Nanobody design against a Eubacteriales carrier domain-containing protein

Target sequence: MELKDLIKVIERFIPDYRNSVTDETLLTDLGLSSLDMMILICEIEKIYKIDIDLTMLKNIKTVKDFYAAVIQ

Starting nanobody sequence: QVQLVESGGGLVQAGGSLRLSCAASERNFDDLVMGWFRQAPGKEREFVAAIVGRKDFTDYADSVKGRFTISRDNNKNTISLQMNSLKPEDTAVYYCAAGSLRAGATREGYYDHWGQGTQVTVSS

Structure prediction before any mutation:
Amino acid sequence: MELKDLIKVIERFIPDYRNSVTDETLLTDLGLSSLDMMILICEIEKIYKIDIDLTMLKNIKTVKDFYAAVIQ
Amino acid sequence: QVQLVESGGGLVQAGGSLRLSCAASERNFDDLVMGWFRQAPGKEREFVAAIVGRKDFTDYADSVKGRFTISRDNNKNTISLQMNSLKPEDTAVYYCAAGSLRAGATREGYYDHWGQGTQVTVSS
């Protein structure tokens, strides 16, 4: 999974988001609740057939940080 | 297609407990968000709790946090809502719901499948 692929998944997940999503986008700017973030994680796991370690998601701020946690 | 059937409703005294169950026809809860909603007479249907597939992550409405617990049992193809410390304000028809993996799971419009509902009545 490339960073650009993750960005496309995020954009599909929140189609009403009015700005472009980039690697520098703050996750807090996406307006996702903790529940929505968990749903996004489960969708990524389904699409790419991976298991994301939730402990790696602690203290992430940007889409780039999120990508780094996902690929581990 | 998912078909949902709720059970476990009834009459209970304030301070009491009930356990609701929701049986689903589809066994793969890992790809779903499952939730409970409720509707009191004269009010709009409101979110109560959700559980997210693979991670069993749960979320609750503020009014029920600490009192209600959503859980699932994939062996029995069910989700449950344990309701403790019940109050008269919890009186409602409780609905089980299922939706796909997308944002907005606290909103009723994001759920694609609904049960018929089960009545919970809490007397003072």

The site on this carrier domain-containing protein centres on a helical stretch of the target, with hydrophobic Leu35, Met38, Ile39 and Cys42 among charged Asp36, Glu43, Glu45 and Lys46. Target Phe13, Ile14, Asp16, Gly31 and Leu32 lie nearby. All structures and binding effects here come from prediction, not from laboratory tests.

Each mutant is built on and compared with the template, the best design so far. Mutated residues belong to the binder, and the residues they contact belong to the target. Numbering is sequential along each chain, not an antibody scheme.

1. Leu101Tyr and Ala103Arg alter CDR3, where Leu101 rests on target Ile39, Cys42, Glu43 and Lys46, and Ala103 on Phe13. Predicted affinity rises, and both mutations enter the template. Tyr101 covers Ile39, Cys42 and Glu43. Arg103 lies along Phe13, Ile14 and Leu32, forms salt bridges with Asp16 and Asp36, and hydrogen-bonds to the Gly31 backbone. Its long, positively charged side chain seems suited to this oily, acidic patch, though the two effects are not separated.

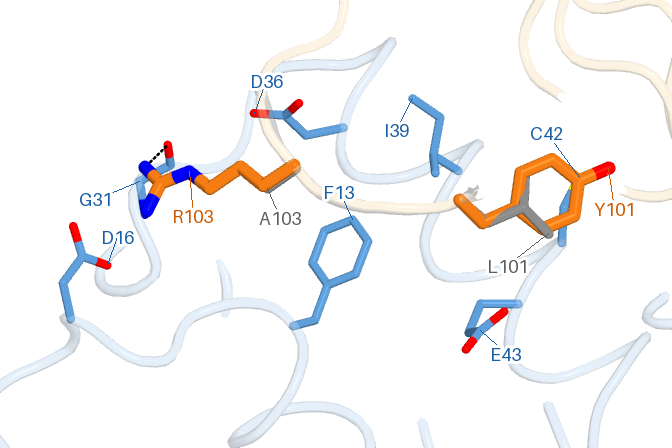
Leu101Tyr and Ala103Arg (old side chains gray, new orange) with target Phe13, Asp16, Asp36, Ile39 and Cys42 (blue). In every panel, a dashed line is a polar contact in that particular model; the discussion ignores those that don't recur across predictions.

2. Val52Phe changes a CDR2 contact with target Ile39 and Cys42, while Tyr101Ile replaces the ring over Ile39, Cys42 and Glu43. The mutant badly underperforms in silico, with no reliable binding pose. Phenylalanine may crowd the helix, or isoleucine may cover it poorly.

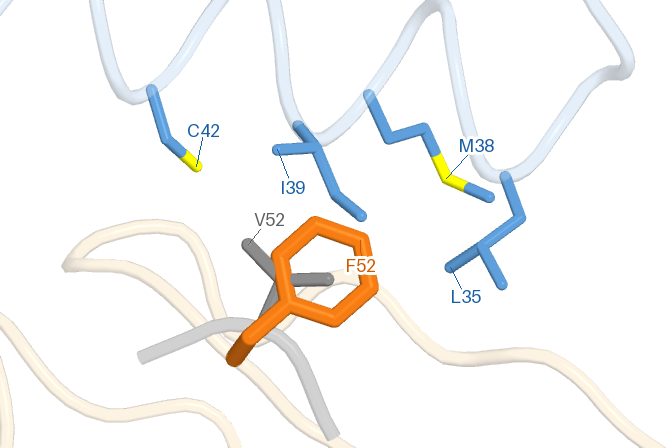
Val52Phe with target Leu35, Met38, Ile39 and Cys42.

3. Arg54Ser and Arg103Ser replace the CDR2 arginine that touches target Cys42 and Lys46 and pairs with Glu45, and the CDR3 arginine that bridges Asp16 and Asp36. Predicted affinity falls. Ser54 has no stable partner, and Ser103 reaches only Phe13. Lost charge pairing and reach are the likely causes.

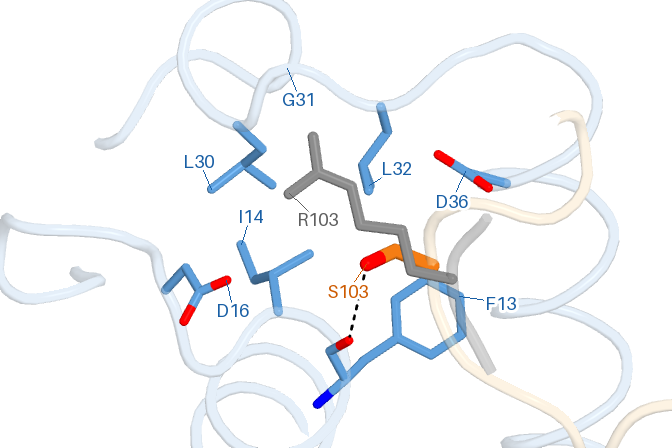
Arg103Ser with target Phe13, Asp16, Gly31 and Asp36.

4. Phe57Pro and Asp59Leu are in CDR2, where Phe57 covers target Ser34, Leu35 and Met38, and Asp59 touches Leu35. The pair underperforms in silico. Leu59 keeps Leu35, but Pro57 holds only Met38. Binder Lys55 leaves Met38 and Cys42, and Arg103 loses its Asp36 salt bridge, suggesting that the wider interface loosens.

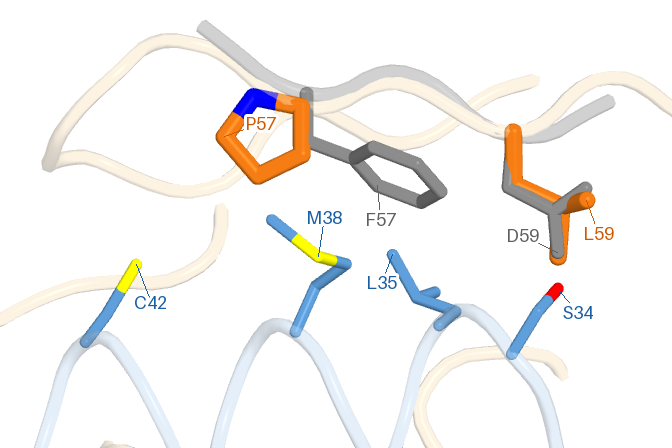
Phe57Pro and Asp59Leu with target Ser34, Leu35, Met38 and Cys42.

5. Tyr101Leu restores the original residue over target Ile39, Cys42 and Glu43, and Arg103Ser shortens the side chain reaching Asp16 and Asp36. Predicted affinity falls. Leu101 retains only Cys42, and Ser103 ends up against Ile47. The binder appears to shift, perhaps for want of its arginine anchor.

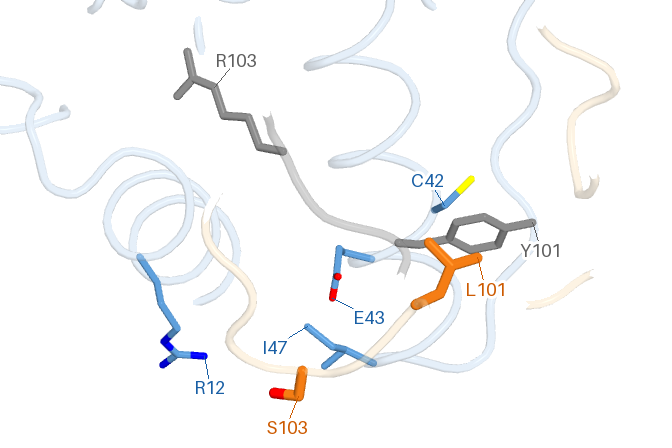
Tyr101Leu and Arg103Ser with target Cys42, Glu43 and Ile47, the old binder overlaid on the new pose.

6. Phe57Ile and Tyr101Thr exchange the rings on target Ser34, Leu35 and Met38 and on Ile39, Cys42 and Glu43. Predicted affinity falls steeply, and the model cannot place the binder with confidence. These smaller, branched side chains probably cover too little of the helix.

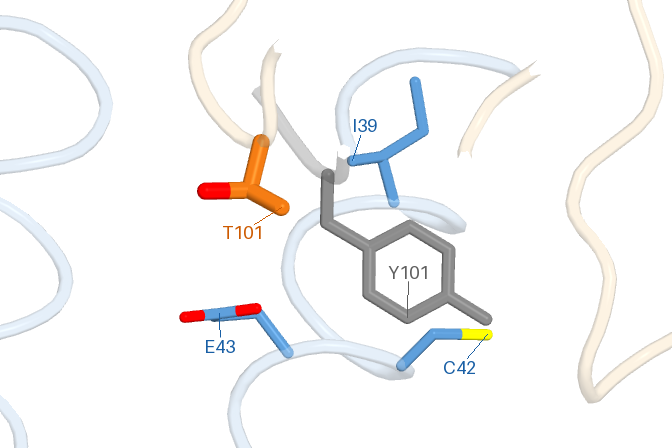
Tyr101Thr with target Ile39, Cys42 and Glu43.

7. Phe57Met changes the residue on target Ser34, Leu35 and Met38, and Arg102Thr a CDR3 residue that grazes Phe13 and Ile39. The mutant underperforms by a wide margin in silico, and its pose is uncertain. Flexible methionine may be a poor substitute for a flat ring, although Thr102 could contribute.

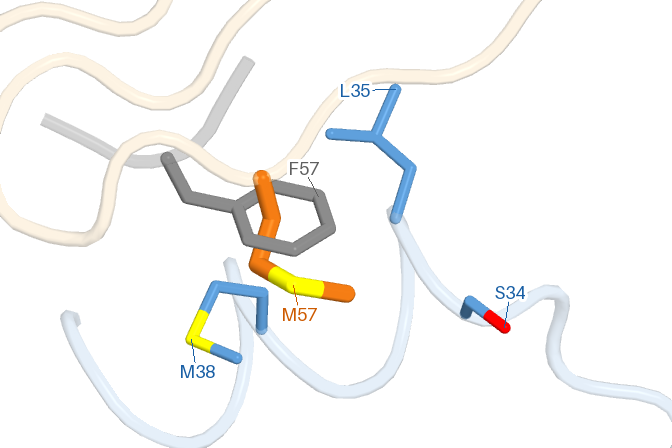
Phe57Met with target Ser34, Leu35 and Met38.

8. Arg54Lys varies the partner of target Glu45, and Phe57Tyr adds a hydroxyl to the ring on Ser34, Leu35 and Met38. Predicted affinity is essentially unchanged, and the template stays. Tyr57 keeps Leu35 and Met38, while Lys54 makes no lasting contact and binder Lys55 leaves Met38 and Cys42. The salt bridge from position 54 thus looks dispensable here.

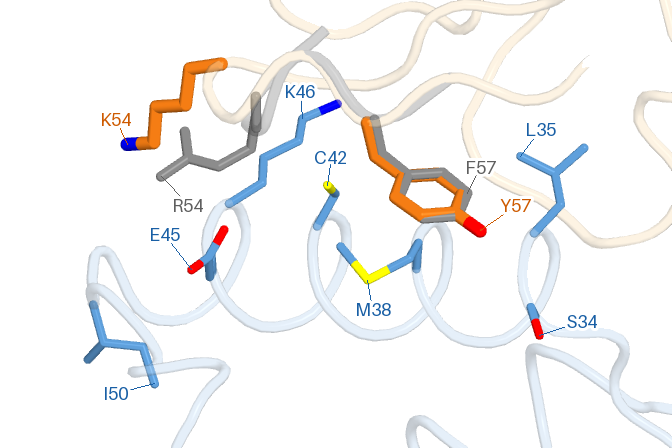
Arg54Lys and Phe57Tyr with target Leu35, Met38, Cys42 and Glu45.

9. Asp31Ser alters a CDR1 contact with target Lys46, and Thr106Leu a CDR3 residue that brushes Leu35. This mutant underperforms in silico. Leu106 and binder Ala50 now pack against Leu35, but Ser31 scarcely reaches Lys46. Losing a negative charge near that lysine may outweigh the added packing.

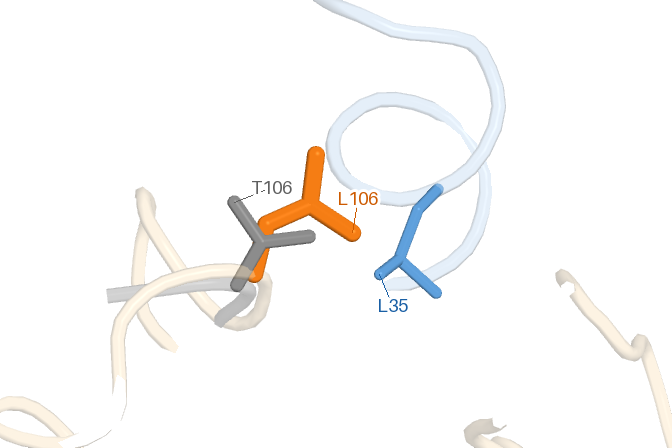
Thr106Leu with target Leu35.

10. Arg54Lys, at the partner of target Glu45, is combined with Phe57Val, at the ring on Ser34, Leu35 and Met38. Predicted affinity falls. Lys54 again lacks a steady partner, and Val57 touches only Met38. Mutant 8 differs only in having tyrosine at 57, so the loss points to valine, probably because it leaves Leu35 less covered.

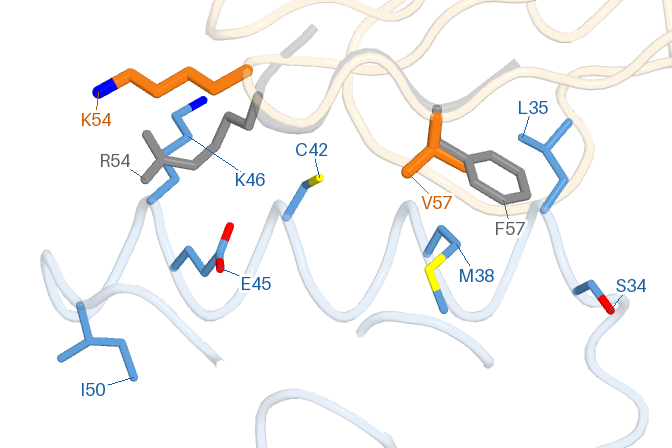
Arg54Lys and Phe57Val with target Ser34, Leu35, Met38 and Glu45.

11. Arg102Thr changes a light contact with target Phe13 and Ile39, and Ala105Gly removes a CDR3 methyl group resting on Leu35. The combination underperforms in silico. Thr102 skims Arg12 and Glu43, and the Gly105 backbone hydrogen-bonds to Asp36. Binder Val52 trades Ile39 and Cys42 for Met38, and Arg103 leaves Phe13, so the new bond apparently fails to repay the disturbed packing.

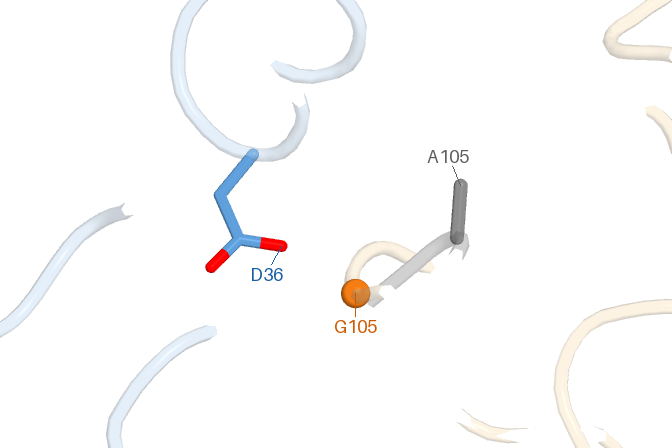
Ala105Gly with target Asp36, the old binder overlaid on the new pose.

12. Asp31Arg reverses the charge beside target Lys46, and Val52Arg puts a charge where valine meets Ile39 and Cys42. Predicted affinity falls sharply, with no dependable pose. Arg31 may repel the lysine, and Arg52 is probably too long and polar for its hydrophobic surroundings.

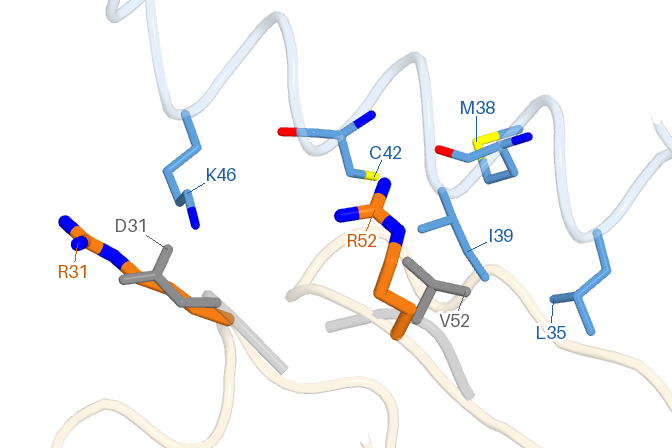
Asp31Arg and Val52Arg, overlaid on the template's pose, with target Ile39, Cys42 and Lys46.

13. Asp31His and Val52Asn revisit the contacts with target Lys46 and with Ile39 and Cys42. In silico, the mutant greatly underperforms and finds no convincing pose. Asparagine is near valine in size, so polarity may matter at 52 as well as bulk, but the lost charge at 31 is another candidate.

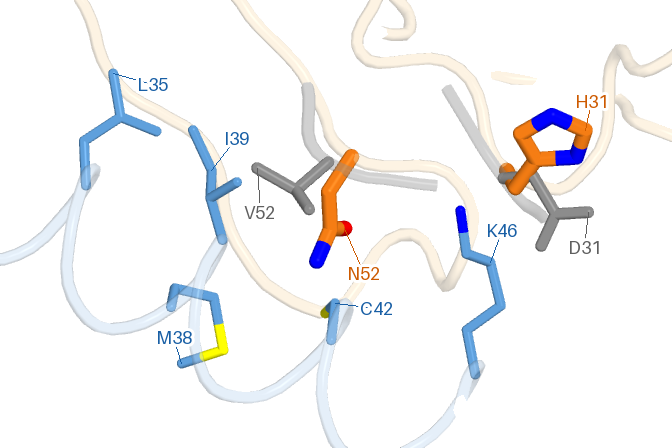
Asp31His and Val52Asn, overlaid on the template's pose, with target Ile39, Cys42 and Lys46.

14. Asp31Met and Val33Tyr change the CDR1 residues touching target Lys46 and Ile39, respectively. Predicted affinity falls far below the template's, and the binder's position is unresolved. Tyrosine may not fit against Ile39, and methionine offers Lys46 no countercharge.

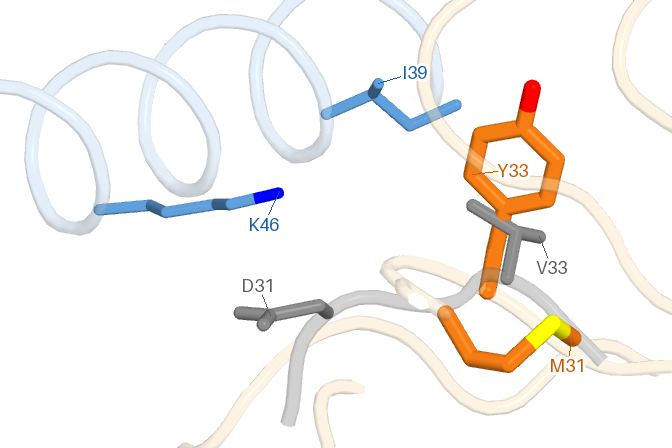
Asp31Met and Val33Tyr with target Ile39 and Lys46.

15. Gly53Ile in CDR2 and Ser100Gly in CDR3 replace residues with no steady target contact. The mutant strongly outperforms in silico, and both mutations join the template. Neither new residue engages the target, though binder Val52 exchanges Cys42 for Met38. The contacts do not explain the gain; either mutation might help its loop adopt a suitable shape.

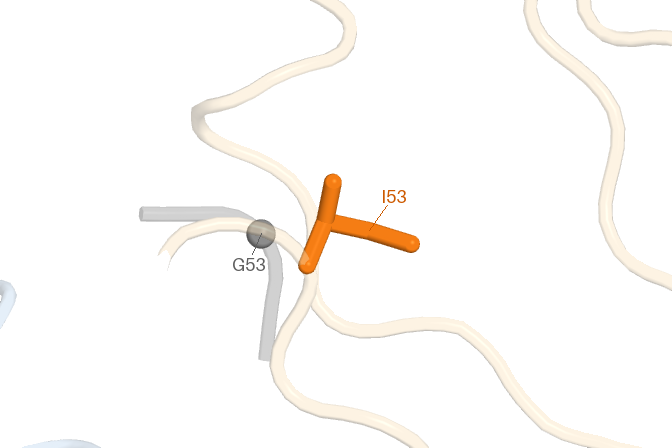
Gly53Ile, with no target residue close enough to be drawn.

16. Tyr101Gln replaces the ring that now spans target Ile39, Cys42, Glu43 and Lys46, and Tyr110Arg a CDR3 residue that grazes Ile39. Predicted affinity falls heavily. Gln101 only brushes Phe13, Ile39 and Glu43. Arg110 packs against Ile39 and pairs with Asp36, while binder Arg103 loses that salt bridge along with Phe13 and Leu32. The arginines may compete, compounding the weaker packing at 101.

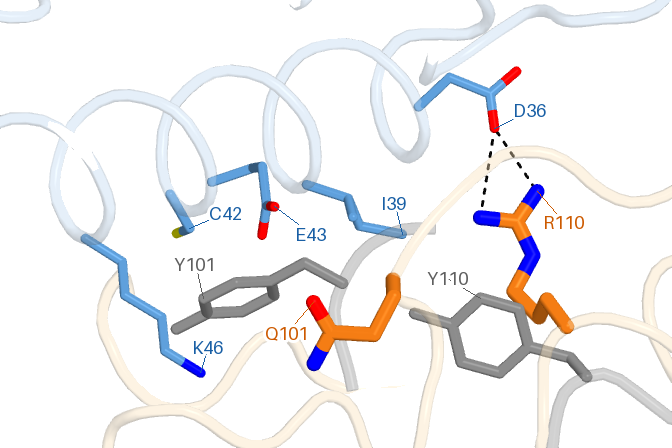
Tyr101Gln and Tyr110Arg with target Asp36, Ile39, Cys42, Glu43 and Lys46.

17. Tyr101Arg changes the same ring on target Ile39, Cys42, Glu43 and Lys46, and Arg102Lys the light contact with Phe13 and Ile39. The pair markedly underperforms in silico. Arg101 just reaches Arg12 and Phe13, and Lys102 skims Phe13 and Pro15. Binder Arg103 gains hydrogen bonds to the Phe13 and Leu30 backbones but loses its Asp36 salt bridge. CDR3 seems to slide off the helix without a hydrophobic residue at 101.

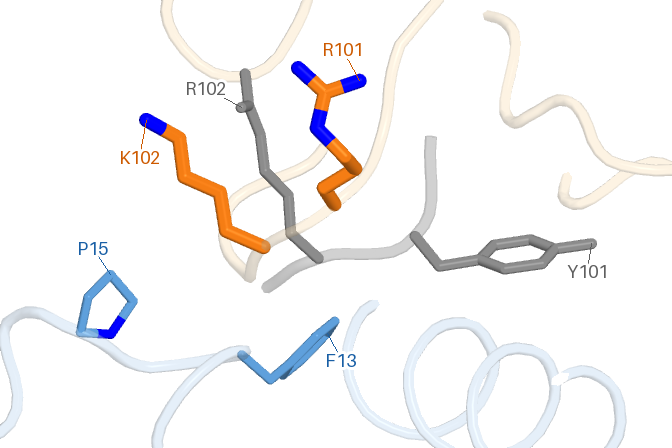
Tyr101Arg and Arg102Lys with target Phe13 and Pro15, the old binder overlaid on the new pose.

The best design overall is mutant 15, carrying Gly53Ile, Ser100Gly, Leu101Tyr and Ala103Arg. Its predicted affinity is far above that of the starting nanobody, and its interface is modelled with confidence.

Final nanobody sequence: QVQLVESGGGLVQAGGSLRLSCAASERNFDDLVMGWFRQAPGKEREFVAAIVIRKDFTDYADSVKGRFTISRDNNKNTISLQMNSLKPEDTAVYYCAAGGYRRGATREGYYDHWGQGTQVTVSS

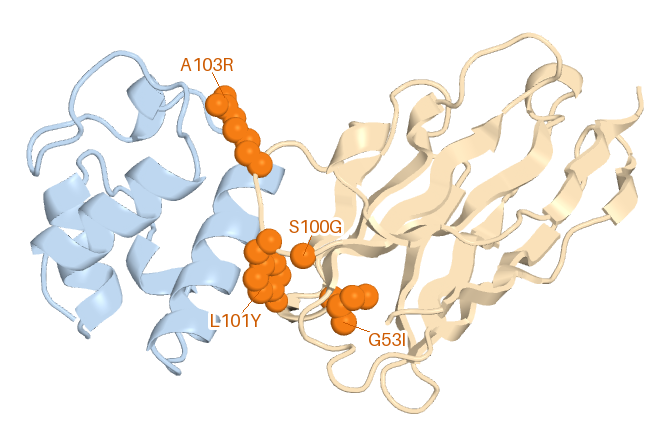
The final complex, with the target pale blue, the binder pale orange and side chains that differ from the start as orange spheres.

The predictions favor a binder that covers the target's hydrophobic helix and pairs with the charges around it. That means phenylalanine or tyrosine at binder position 57 over target Leu35 and Met38, tyrosine at 101 over Ile39 and Cys42, and compact valines at 33 and 52 against Ile39. Around this core, binder Arg103 bridges target Asp16 and Asp36, binder Lys55 pairs with target Glu45, and binder Asp31 sits by target Lys46. Binder Ile53 and Gly100 are favored together, despite making no steady contact.

Changes the predictions discourage include non-aromatic residues at binder position 57, small or polar aliphatic residues at 101, bulk or polarity at 52, bulk at 33, loss of the charge at 31 or 103, and a second arginine vying for target Asp36. Because the mutations come in pairs, most of these single-position preferences remain inferences.